# Fitting an antibody to the helix and strand of a UPF0102 protein

The site on UPF0102 protein B5E58_01650, from Eubacteriales, poses a mixed chemical problem. A helix presents acidic, basic and hydrophobic side chains close together, while a neighbouring strand offers backbone groups for hydrogen bonding. A binder has to cover the nonpolar surface without stripping water from charges it cannot satisfy.

The target sequence is: MENNNIGSFGEDVTERQLLKKGYEILKRNFRKKCGEIDIIAKKDDTIAFVEVKTRINPVMGLPREAVDIRKQKHIKDTAMLYISENQFYDTNFRFDVAEVMILDKNVYFNYIENAFF

The binder is an antibody Fv, which starts as: VH: QVQLQQSGPRLVRPSQTLSLTCAISGDSITARYVSWSWIRQSPSRGLEWLGRTYYRSRWYNDYAVSVKSRITVNPDTSRNQFTLQLNSVTPEDTALYYCARMPEYTDDGVFSTGHYWGQGTLVTVSS VL: QSALTQPASVSGSPGQSITISCTGTSSDIGKYYDVNWYQQHPDKAPKVLLYEYFIRGSGVSSRFSGSKSGNTASLTISGLQAEDQADYHCSSKADGNYWVFGGGTKLTVL

Predicted complex (target, then binder):
């Protein structure tokens, strides 16, 4: 699997899992000068801004990496632009993380709601 | 690296049993999150899924309604292979037969990757 | 006769985009995400292009994309190339825990 295909695969898997959970996908790869958001999804009255982390054959036992504070700020700033551009002022929102792990021939998906504020 | 290698007779007489074997390398026939299918292709019917076997703590089978009365798909864990048996064949069973590894997608957030097909075996049913 | 309906043929010129439809019912495509697209060149086994209606198989170009709305799944091929000339099939999971196929679409690259 090529490197640029790995990120796209992780986002595709995440979209599939979000659809199964009843989300509507509003946007993928929303990019602004201040940052980027991998997936923007909506369920009921809540918009989730989703960061997708994809790893291939990780060393088992290593701790999960959090989204660093600088990246959190970029995601938050970019999310505020999205909210403003689409006039979602009366909508709840949160910041989520999707973890996609490819180990051998299996794909493992883990989803963390409210991963940061 | 998963490969499916097919074998079996290419000519079968009407009323006999069509029997094909699919040998698996690079994966286990008991692998979780996959199933092992037989599919055939003919000019008149196109692609037609026939049935499958898969292991989930025990063996399960599902068969297409059109052949359910005549089909058996058997796993063989010791040889890491599975077979197709189609009884009472007629010339309408003449087709190109494929075996396939098909990932199964579940709600638990785990699924296998990789769809693999065998090379195909043209089976002719005639006198 | 096929459980899923595909156009018998489509054509396009190099560089163009084309879309192949696959229409079923609320008991298959309309209900399940388990929809596959296959490419088959003459005298070769079908190769999976997309599974779960839009996820690309290993080594499949990003020129192939998929979508699904209601009872219809669609395969889009952008930047059409001569090598894309082939038969294209769709399949879906169906109620009763079995699979159904479309009748196939012959793509001609002019």
């Amino acid at each position: 699997m090529e490197n640029n295909n790995i990120g796209s695969f992780g986002e595709d898997v995440t979209e599939r899992q979000l659809l199964k959970k009843g989300y509507e996908i509003l946007k993928r790869n929303f990019r602004k000068k201040c940052g980027e958001i991998d997936i923007i999804a909506k369920k009921d009255d809540t918009i989730a801004f989703v960061e997708v982390k994809t790893r291939i054959n990780p060393v088992m036992g290593l701790p999960r990496e959090a989204v660093d504070i600088r990246k959190q700020k970029h995601i938050k700033d970019t999310a505020m632009l999205y909210i403003s551009e689409n006039q979602f002022y009366d909508t709840n929102f949160r910041f989520d993380v999707a973890e996609v792990m490819i180990l051998d021939k299996n794909v493992y998906f883990n989803y963390i709601e409210n991963a940061f504020f | 690296q998963v490969q499916l290698q097919q074998s079996g007779p290419r000519l079968v007489r009407p009323s006999q049993t069509l029997s094909l074997t699919c040998a698996i390398s690079g994966d286990s026939i008991t692998a979780r999150y996959v199933s092992w299918s037989w599919i055939r292709q003919s000019p008149s019917r196109g692609l037609e899924w026939l049935g499958r076997t898969y292991y989930r703590s025990r063996w399960y089978n599902d068969y297409a309604v059109s052949v359910k009365s005549r089909i058996t798909v058997n796993p063989d864990t010791s040889r890491n292979q599975f077979t197709l048996q189609l009884n009472s064949v007629t010339p309408e069973d003449t087709a190109l037969y494929y075996c396939a590894r098909m990932p199964e997608y579940t709600d638990d957030g785990v699924f296998s990757t990789g769809h693999y097909w065998g090379q195909g075996t043209l089976v002719t049913v005639s006198s | 006769q096929s459980a899923l309906t595909q156009p018998a043929s489509v054509s396009g010129s190099p560089g163009q985009s084309i879309t192949i439809s696959c229409t079923g019912t609320s008991s298959d495509i309309g209900k399940y995400y388990d929809v596959n697209w296959y490419q088959q060149h003459p005298d070769k086994a079908p190769k999976v292009l997309l599974y779960e209606y839009f996820i690309r198989g290993s080594g499949v170009s990003s020129r192939f994309s998929g979508s699904k709305s209601g009872n219809t799944a669609s395969l889009t091929i952008s930047g059409l190339q001569a090598e894309d000339q082939a038969d294209y099939h769709c399949s879906s999971k169906a109620d009763g825990n079995y699979w159904v196929f479309g009748g196939g679409t012959k793509l001609t690259v002019l």

Every structure described here is a computed model of the complex, and every outcome is a prediction drawn from such models, with nothing measured. Residues are numbered sequentially along each chain, without an antibody numbering scheme. Each design is compared with the parent sequence, meaning the best design up to that point.

## 1. Light-chain Y33D

The light-chain Y33D substitution ranks lower than the parent sequence. Tyr33, in CDR-L1, lies against Arg16, Leu19 and Lys20 of the target helix and hydrogen-bonds to the Leu19 backbone. The variant has no reliably modelled pose, but in this sequence context aspartate apparently does not make up for the ring's contacts.

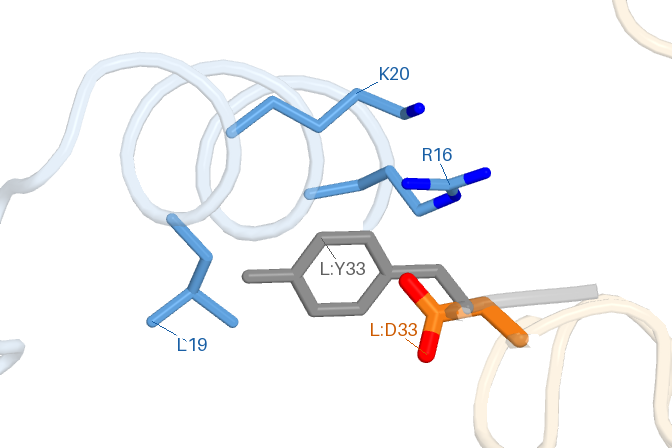
Light-chain Y33D is shown with the old side chain in gray, the new one in orange, and target Arg16, Leu19 and Lys20 in blue. In every panel, a dashed line is a polar contact in that particular model; only those that persist from model to model count as bonds in the text.

## 2. Heavy-chain F111K and S112W

With heavy-chain F111K and S112W, the design ranks far lower. In the parent's CDR-H3, Phe111 touches target Val13 and Val107 and pairs with the Val107 backbone, while Ser112 hydrogen-bonds to the backbone of target Lys105. The new complex is uncertain. A charge between two valines could be costly, as could a bulky indole beside the strand.

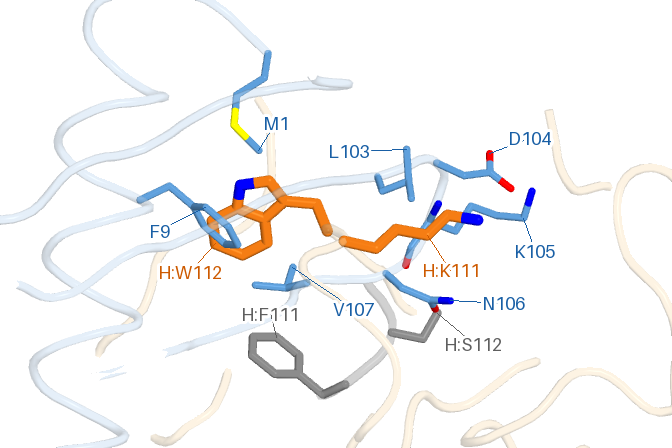
Heavy-chain F111K and S112W are laid onto the parent's pose near target Phe9, Lys105, Asn106 and Val107.

## 3. Light-chain F54W

On its own, light-chain F54W ranks far lower. Phe54 of CDR-L2 rests on target Asp12, Glu15 and Arg16. Tryptophan keeps the aromatic character but may be too large for this stretch of helix, although there is no dependable pose to confirm crowding.

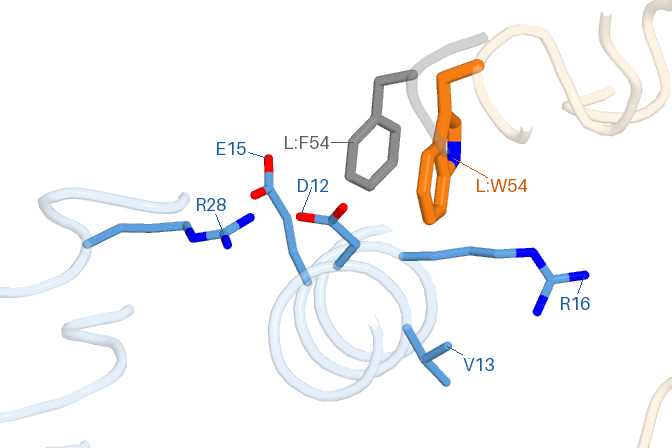
Light-chain F54W appears with target Asp12, Val13, Glu15, Arg16 and Arg28.

## 4. Heavy-chain S112K and light-chain Y33F

Pairing heavy-chain S112K with light-chain Y33F gives a design that ranks far lower. Both substitutions remove a hydroxyl from a residue that hydrogen-bonds to the target backbone, at Lys105 and Leu19 respectively. The new lysine might also be repelled by target Lys105. The binder cannot be placed with confidence, and the two effects cannot be separated.

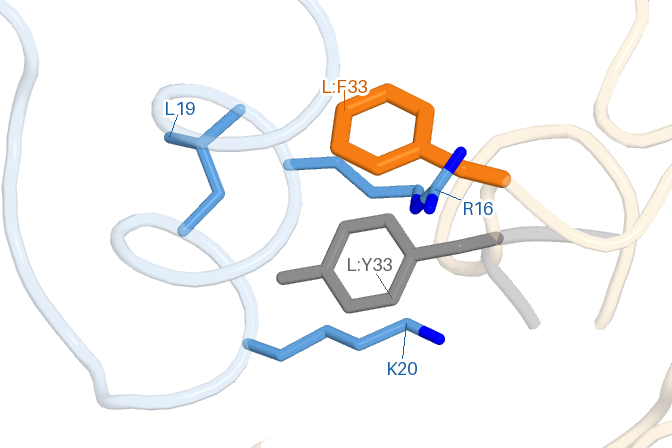
Light-chain Y33F is drawn beside target Arg16, Leu19 and Lys20.

## 5. Heavy-chain S112A and light-chain Y33E

Heavy-chain S112A and light-chain Y33E together rank lower. Alanine cannot make serine's side-chain hydrogen bond to target Lys105, and glutamate gives up the ring that covers the helix. An acid could in principle suit target Arg16 or Lys20, but the model is too uncertain to show such a pairing.

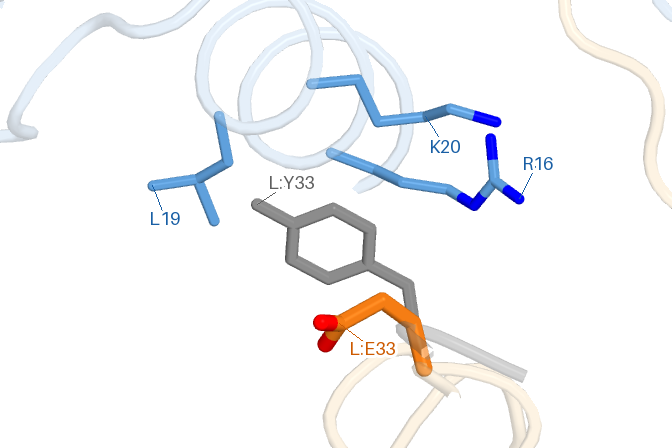
Target Arg16, Leu19 and Lys20 are shown around light-chain Y33E.

## 6. Heavy-chain F111I and light-chain E52Y

The design carrying heavy-chain F111I and light-chain E52Y ranks far lower. In the parent, Glu52 of CDR-L2 forms a salt bridge with target Arg16, which neutral tyrosine cannot reproduce. Isoleucine also has less reach than phenylalanine toward target Val13 and Val107. Without a trustworthy pose, either loss remains a plausible cause.

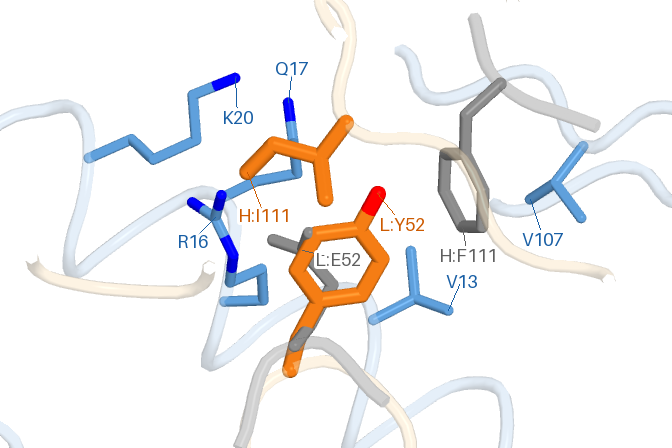
Heavy-chain F111I and light-chain E52Y are overlaid on the parent's pose with target Val13, Arg16, Gln17, Lys20 and Val107.

## 7. Heavy-chain F111S and light-chain I55F

A lower rank follows from heavy-chain F111S with light-chain I55F. Serine removes the ring that spans the two target valines. Ile55, in CDR-L2, fits against target Phe9, Asp12 and Arg16, where phenylalanine would need more room. Both changes may disturb packing, though the variant's arrangement is unresolved.

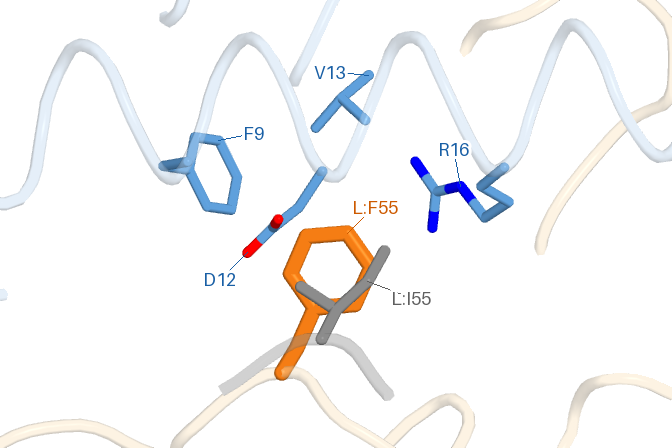
Light-chain I55F is shown among target Phe9, Asp12, Val13 and Arg16.

## 8. Light-chain Y51F and I55N

Light-chain Y51F plus I55N ranks far lower, so the starting design remains the parent sequence. Framework residue Tyr51 only grazes target Phe9, whereas Ile55 sits firmly against the helix. A polar amide in place of that hydrophobic contact is a reasonable suspect, but neither substitution is tested alone and no reliable complex emerges.

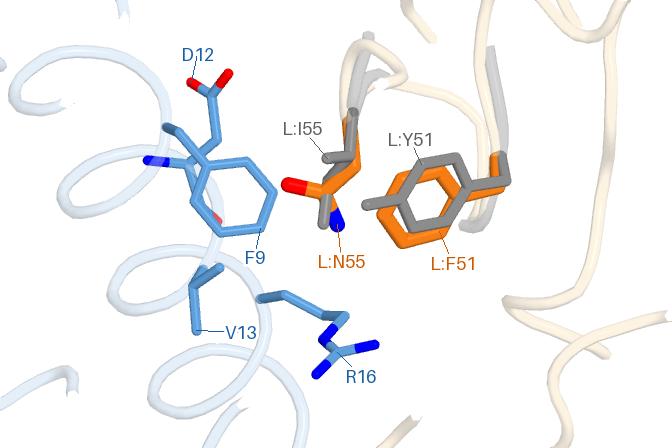
Light-chain Y51F and I55N appear with target Phe9, Asp12, Val13 and Arg16.

## 9. Heavy-chain T106V

Heavy-chain T106V ranks higher and is carried forward. Thr106, in CDR-H3, hydrogen-bonds through its backbone to target Lys20, while the new valine only brushes that lysine. The contacts therefore do not explain the gain. Exchanging a hydroxyl for a methyl preserves the branched shape and might favor a useful loop conformation.

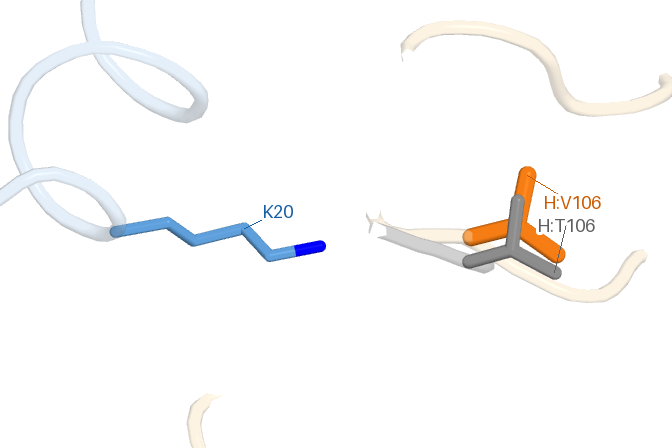
Heavy-chain T106V is drawn next to target Lys20.

## 10. Heavy-chain R32N and light-chain F54L

Adding heavy-chain R32N and light-chain F54L yields a design that ranks higher, and both join the parent sequence. Arg32 in CDR-H1 has no consistent target contact, and asparagine makes only a faint one with target Asn106. Leu54 keeps phenylalanine's contacts with target Asp12, Glu15 and Arg16.

Other residues gain contacts: heavy-chain Tyr33 meets target Asn106, light-chain Ile55 reaches target Val13, and the backbone of light-chain Arg56 hydrogen-bonds to target Asp12. The smaller leucine may let CDR-L2 settle closer, which would fit the tryptophan result, but the credit belongs to the pair.

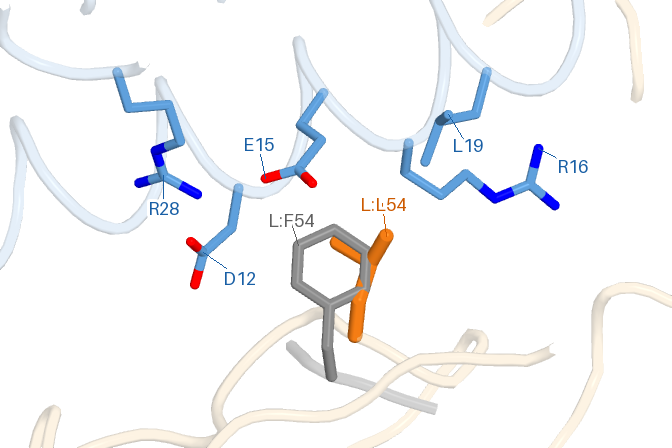
Light-chain F54L is shown with target Asp12, Glu15, Arg16, Leu19 and Arg28.

## 11. Heavy-chain S112G and light-chain Y33K

Against the updated parent sequence, heavy-chain S112G with light-chain Y33K ranks lower. Glycine loses the hydrogen bond to the target Lys105 backbone and may loosen the loop. Lys33 still lies against target Arg16 and Lys20, as tyrosine does, but brings a positive charge next to two others. Either change could outweigh a new hydrogen bond from heavy-chain Tyr105 to target Lys20.

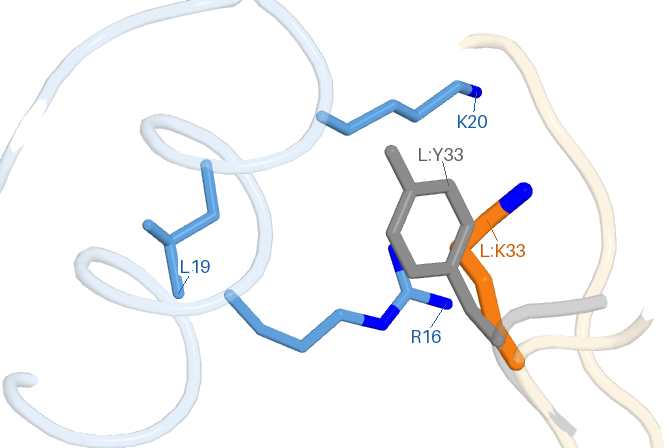
Light-chain Y33K appears beside target Arg16, Leu19 and Lys20.

## 12. Heavy-chain T113N and light-chain S58H

Heavy-chain T113N and light-chain S58H leave the rank about level and are not kept. In CDR-H3, Asn113 retains threonine's backbone pairing with target Lys105 and its contact with target Val107, and adds one with target Phe9. Position 58 of CDR-L2 makes no lasting contact with either side chain. The tolerance makes sense if the backbone does most of the work at position 113.

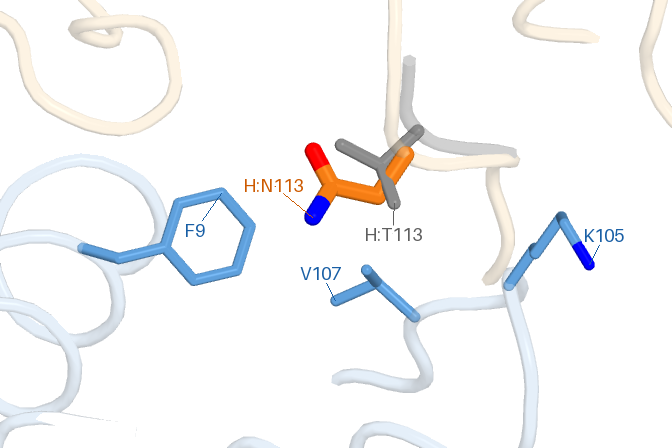
Heavy-chain T113N is drawn with target Phe9, Lys105 and Val107.

## 13. Heavy-chain F111L and light-chain L54I

The combination of heavy-chain F111L and light-chain L54I ranks lower. Leu111 keeps the backbone bond to target Val107 but loses the ring's packing against target Val13 and Val107. Ile54 holds target Glu15 and Arg16 but lets go of Asp12. Although heavy-chain Thr113 picks up target Phe9, the result suggests that shape matters as well as hydrophobicity.

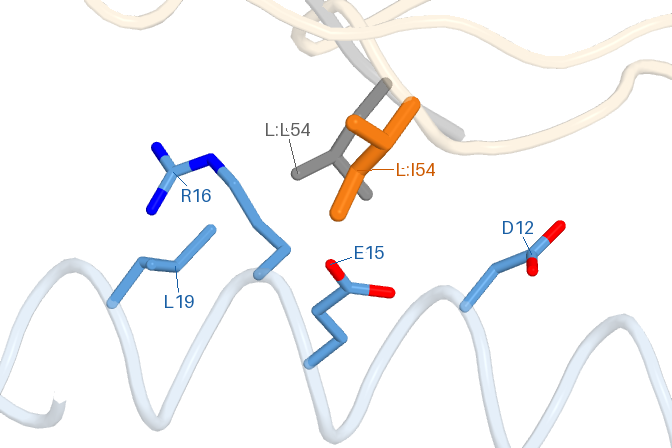
Light-chain L54I is shown near target Asp12, Glu15, Arg16 and Leu19.

## 14. Heavy-chain Y33F and light-chain Y51D

When heavy-chain Y33F accompanies light-chain Y51D, the design ranks far lower. Phe33 preserves the CDR-H1 contact with target Asn106, while Asp51 loses the slight touch on target Phe9.

The binder also shifts. Heavy-chain Asp107 loses its salt bridge to target Lys20, and contacts from heavy-chain Thr113 to target Val107 and light-chain Leu54 to target Glu15 disappear. New interactions, including a salt bridge from light-chain Asp34 to target Arg16, do not compensate. A charge in the framework may alter how the loops are supported, though it is not tested alone.

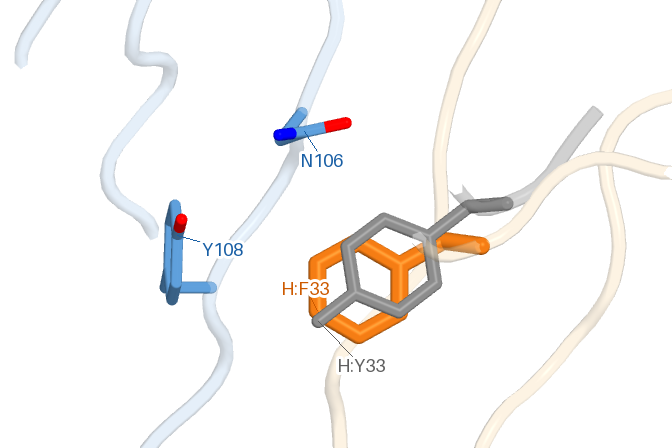
Heavy-chain Y33F appears with target Asn106 and Tyr108.

## 15. Heavy-chain D107V and light-chain E52L

Heavy-chain D107V with light-chain E52L ranks far lower. Each replaces an acid with a hydrocarbon, ruling out the salt bridges from CDR-H3 Asp107 to target Lys20 and from Glu52 to target Arg16. No convincing pose results, plausibly because both basic residues lose partners at once.

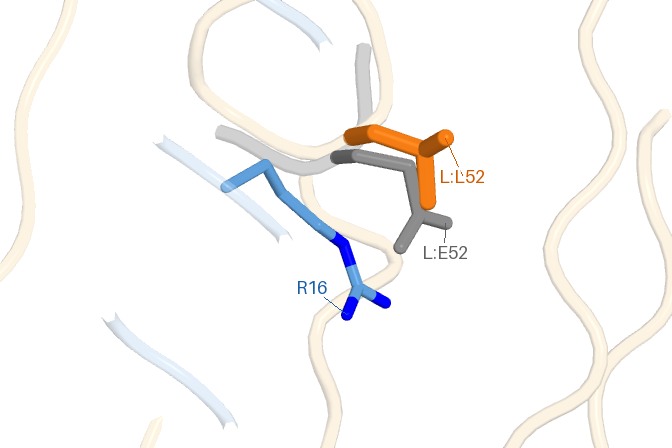
Light-chain E52L is superimposed on the parent's pose beside target Arg16.

## 16. Light-chain Y33D and Y51M

With light-chain Y33D and Y51M, the design ranks higher and becomes the parent sequence. Where Tyr33 lies against target Arg16 and Lys20, Asp33 contacts Arg16 and forms a salt bridge with it. Met51 gives up the marginal contact with target Phe9. Light-chain Tyr53 now also meets target Arg16, while light-chain Arg56 loses a hydrogen bond to target Ser8.

The same Y33D ranks lower in design 1, so its value appears to depend on context. Met51 or the three substitutions already adopted may help position the acid, or Met51 may bring a benefit of its own.

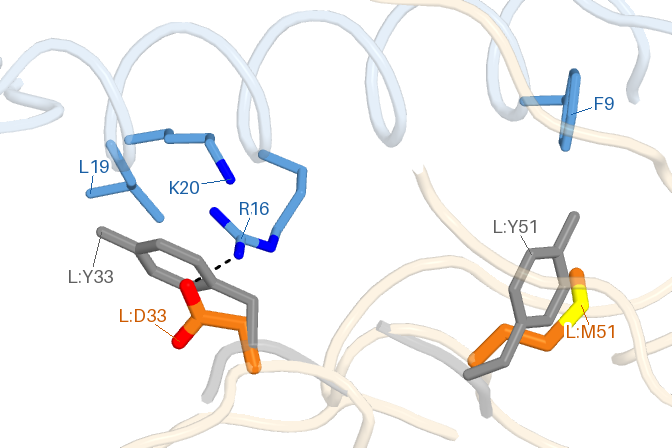
Light-chain Y33D and Y51M are drawn with target Phe9, Arg16, Leu19 and Lys20.

## 17. Heavy-chain R101I and V110Y

Heavy-chain R101I and V110Y, both in CDR-H3, rank lower as a pair. Isoleucine loses arginine's glancing contact with target Lys105, and tyrosine rests on target Tyr108 as valine does. Heavy-chain Asp27 gains a salt bridge to target Lys105, but heavy-chain Asp107 loses its bridge to target Lys20 and heavy-chain Ser112 its bond to the Lys105 backbone. These indirect losses may account for the drop.

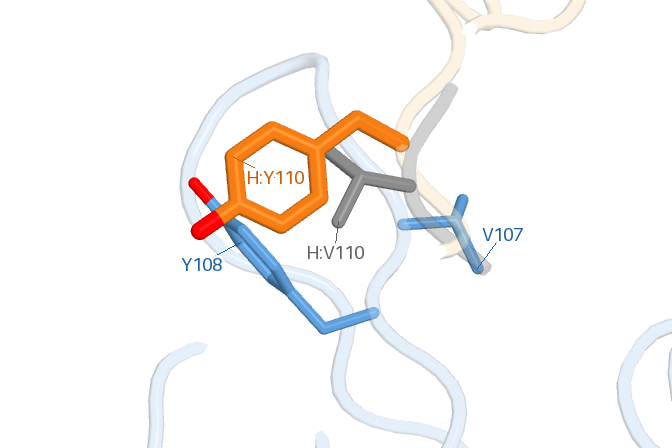
Heavy-chain V110Y is shown beside target Val107 and Tyr108.

## What the target wants from a binder

Design 16 is the best overall and ranks far higher than the start, with a confidently predicted interface. It carries heavy-chain R32N and T106V with light-chain Y33D, Y51M and F54L.

Its sequence is: VH: QVQLQQSGPRLVRPSQTLSLTCAISGDSITANYVSWSWIRQSPSRGLEWLGRTYYRSRWYNDYAVSVKSRITVNPDTSRNQFTLQLNSVTPEDTALYYCARMPEYVDDGVFSTGHYWGQGTLVTVSS VL: QSALTQPASVSGSPGQSITISCTGTSSDIGKYDDVNWYQQHPDKAPKVLLMEYLIRGSGVSSRFSGSKSGNTASLTISGLQAEDQADYHCSSKADGNYWVFGGGTKLTVL

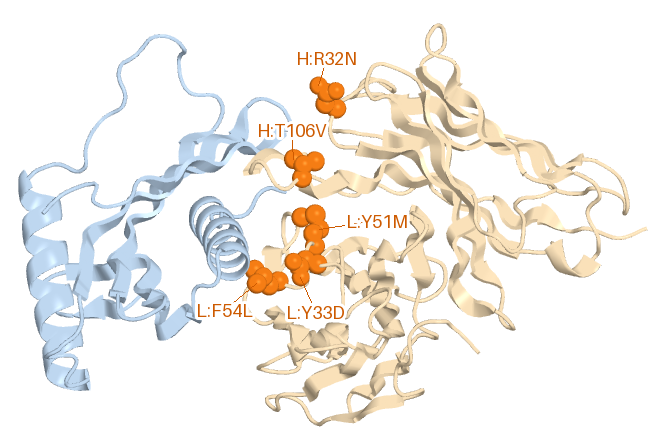
The whole final complex is shown with the target in pale blue, the binder in pale orange and the side chains that differ from the start as orange spheres.

Along the strand, the predictions favor a CDR-H3 that pairs backbone to backbone, joining heavy-chain Gly109, Phe111 and Thr113 to target Phe109, Val107 and Lys105. They favor an aromatic ring at heavy-chain 111, covering target Phe9, Val13 and Val107, and a small hydrogen-bonding serine at 112. Every design that replaces either ranks lower, though always with a second substitution present. Valine is preferred to threonine at heavy-chain 106, for reasons the contacts leave open.

Along the helix, the predictions favor acids facing the basic residues: heavy-chain Asp107 for target Lys20, and light-chain Glu52 for target Arg16, joined in a suitable background by light-chain Asp33. Medium-sized aliphatic residues, light-chain Leu54 and Ile55, cover the adjacent surface.

The models argue against removing those salt bridges or placing tryptophan at light-chain 54. Paired substitutions also cast doubt on lysine at light-chain 33, aspartate at light-chain 51, and a polar or aromatic residue at light-chain 55. A substitution that ranks lower in one parent sequence can still deserve another look once its surroundings change.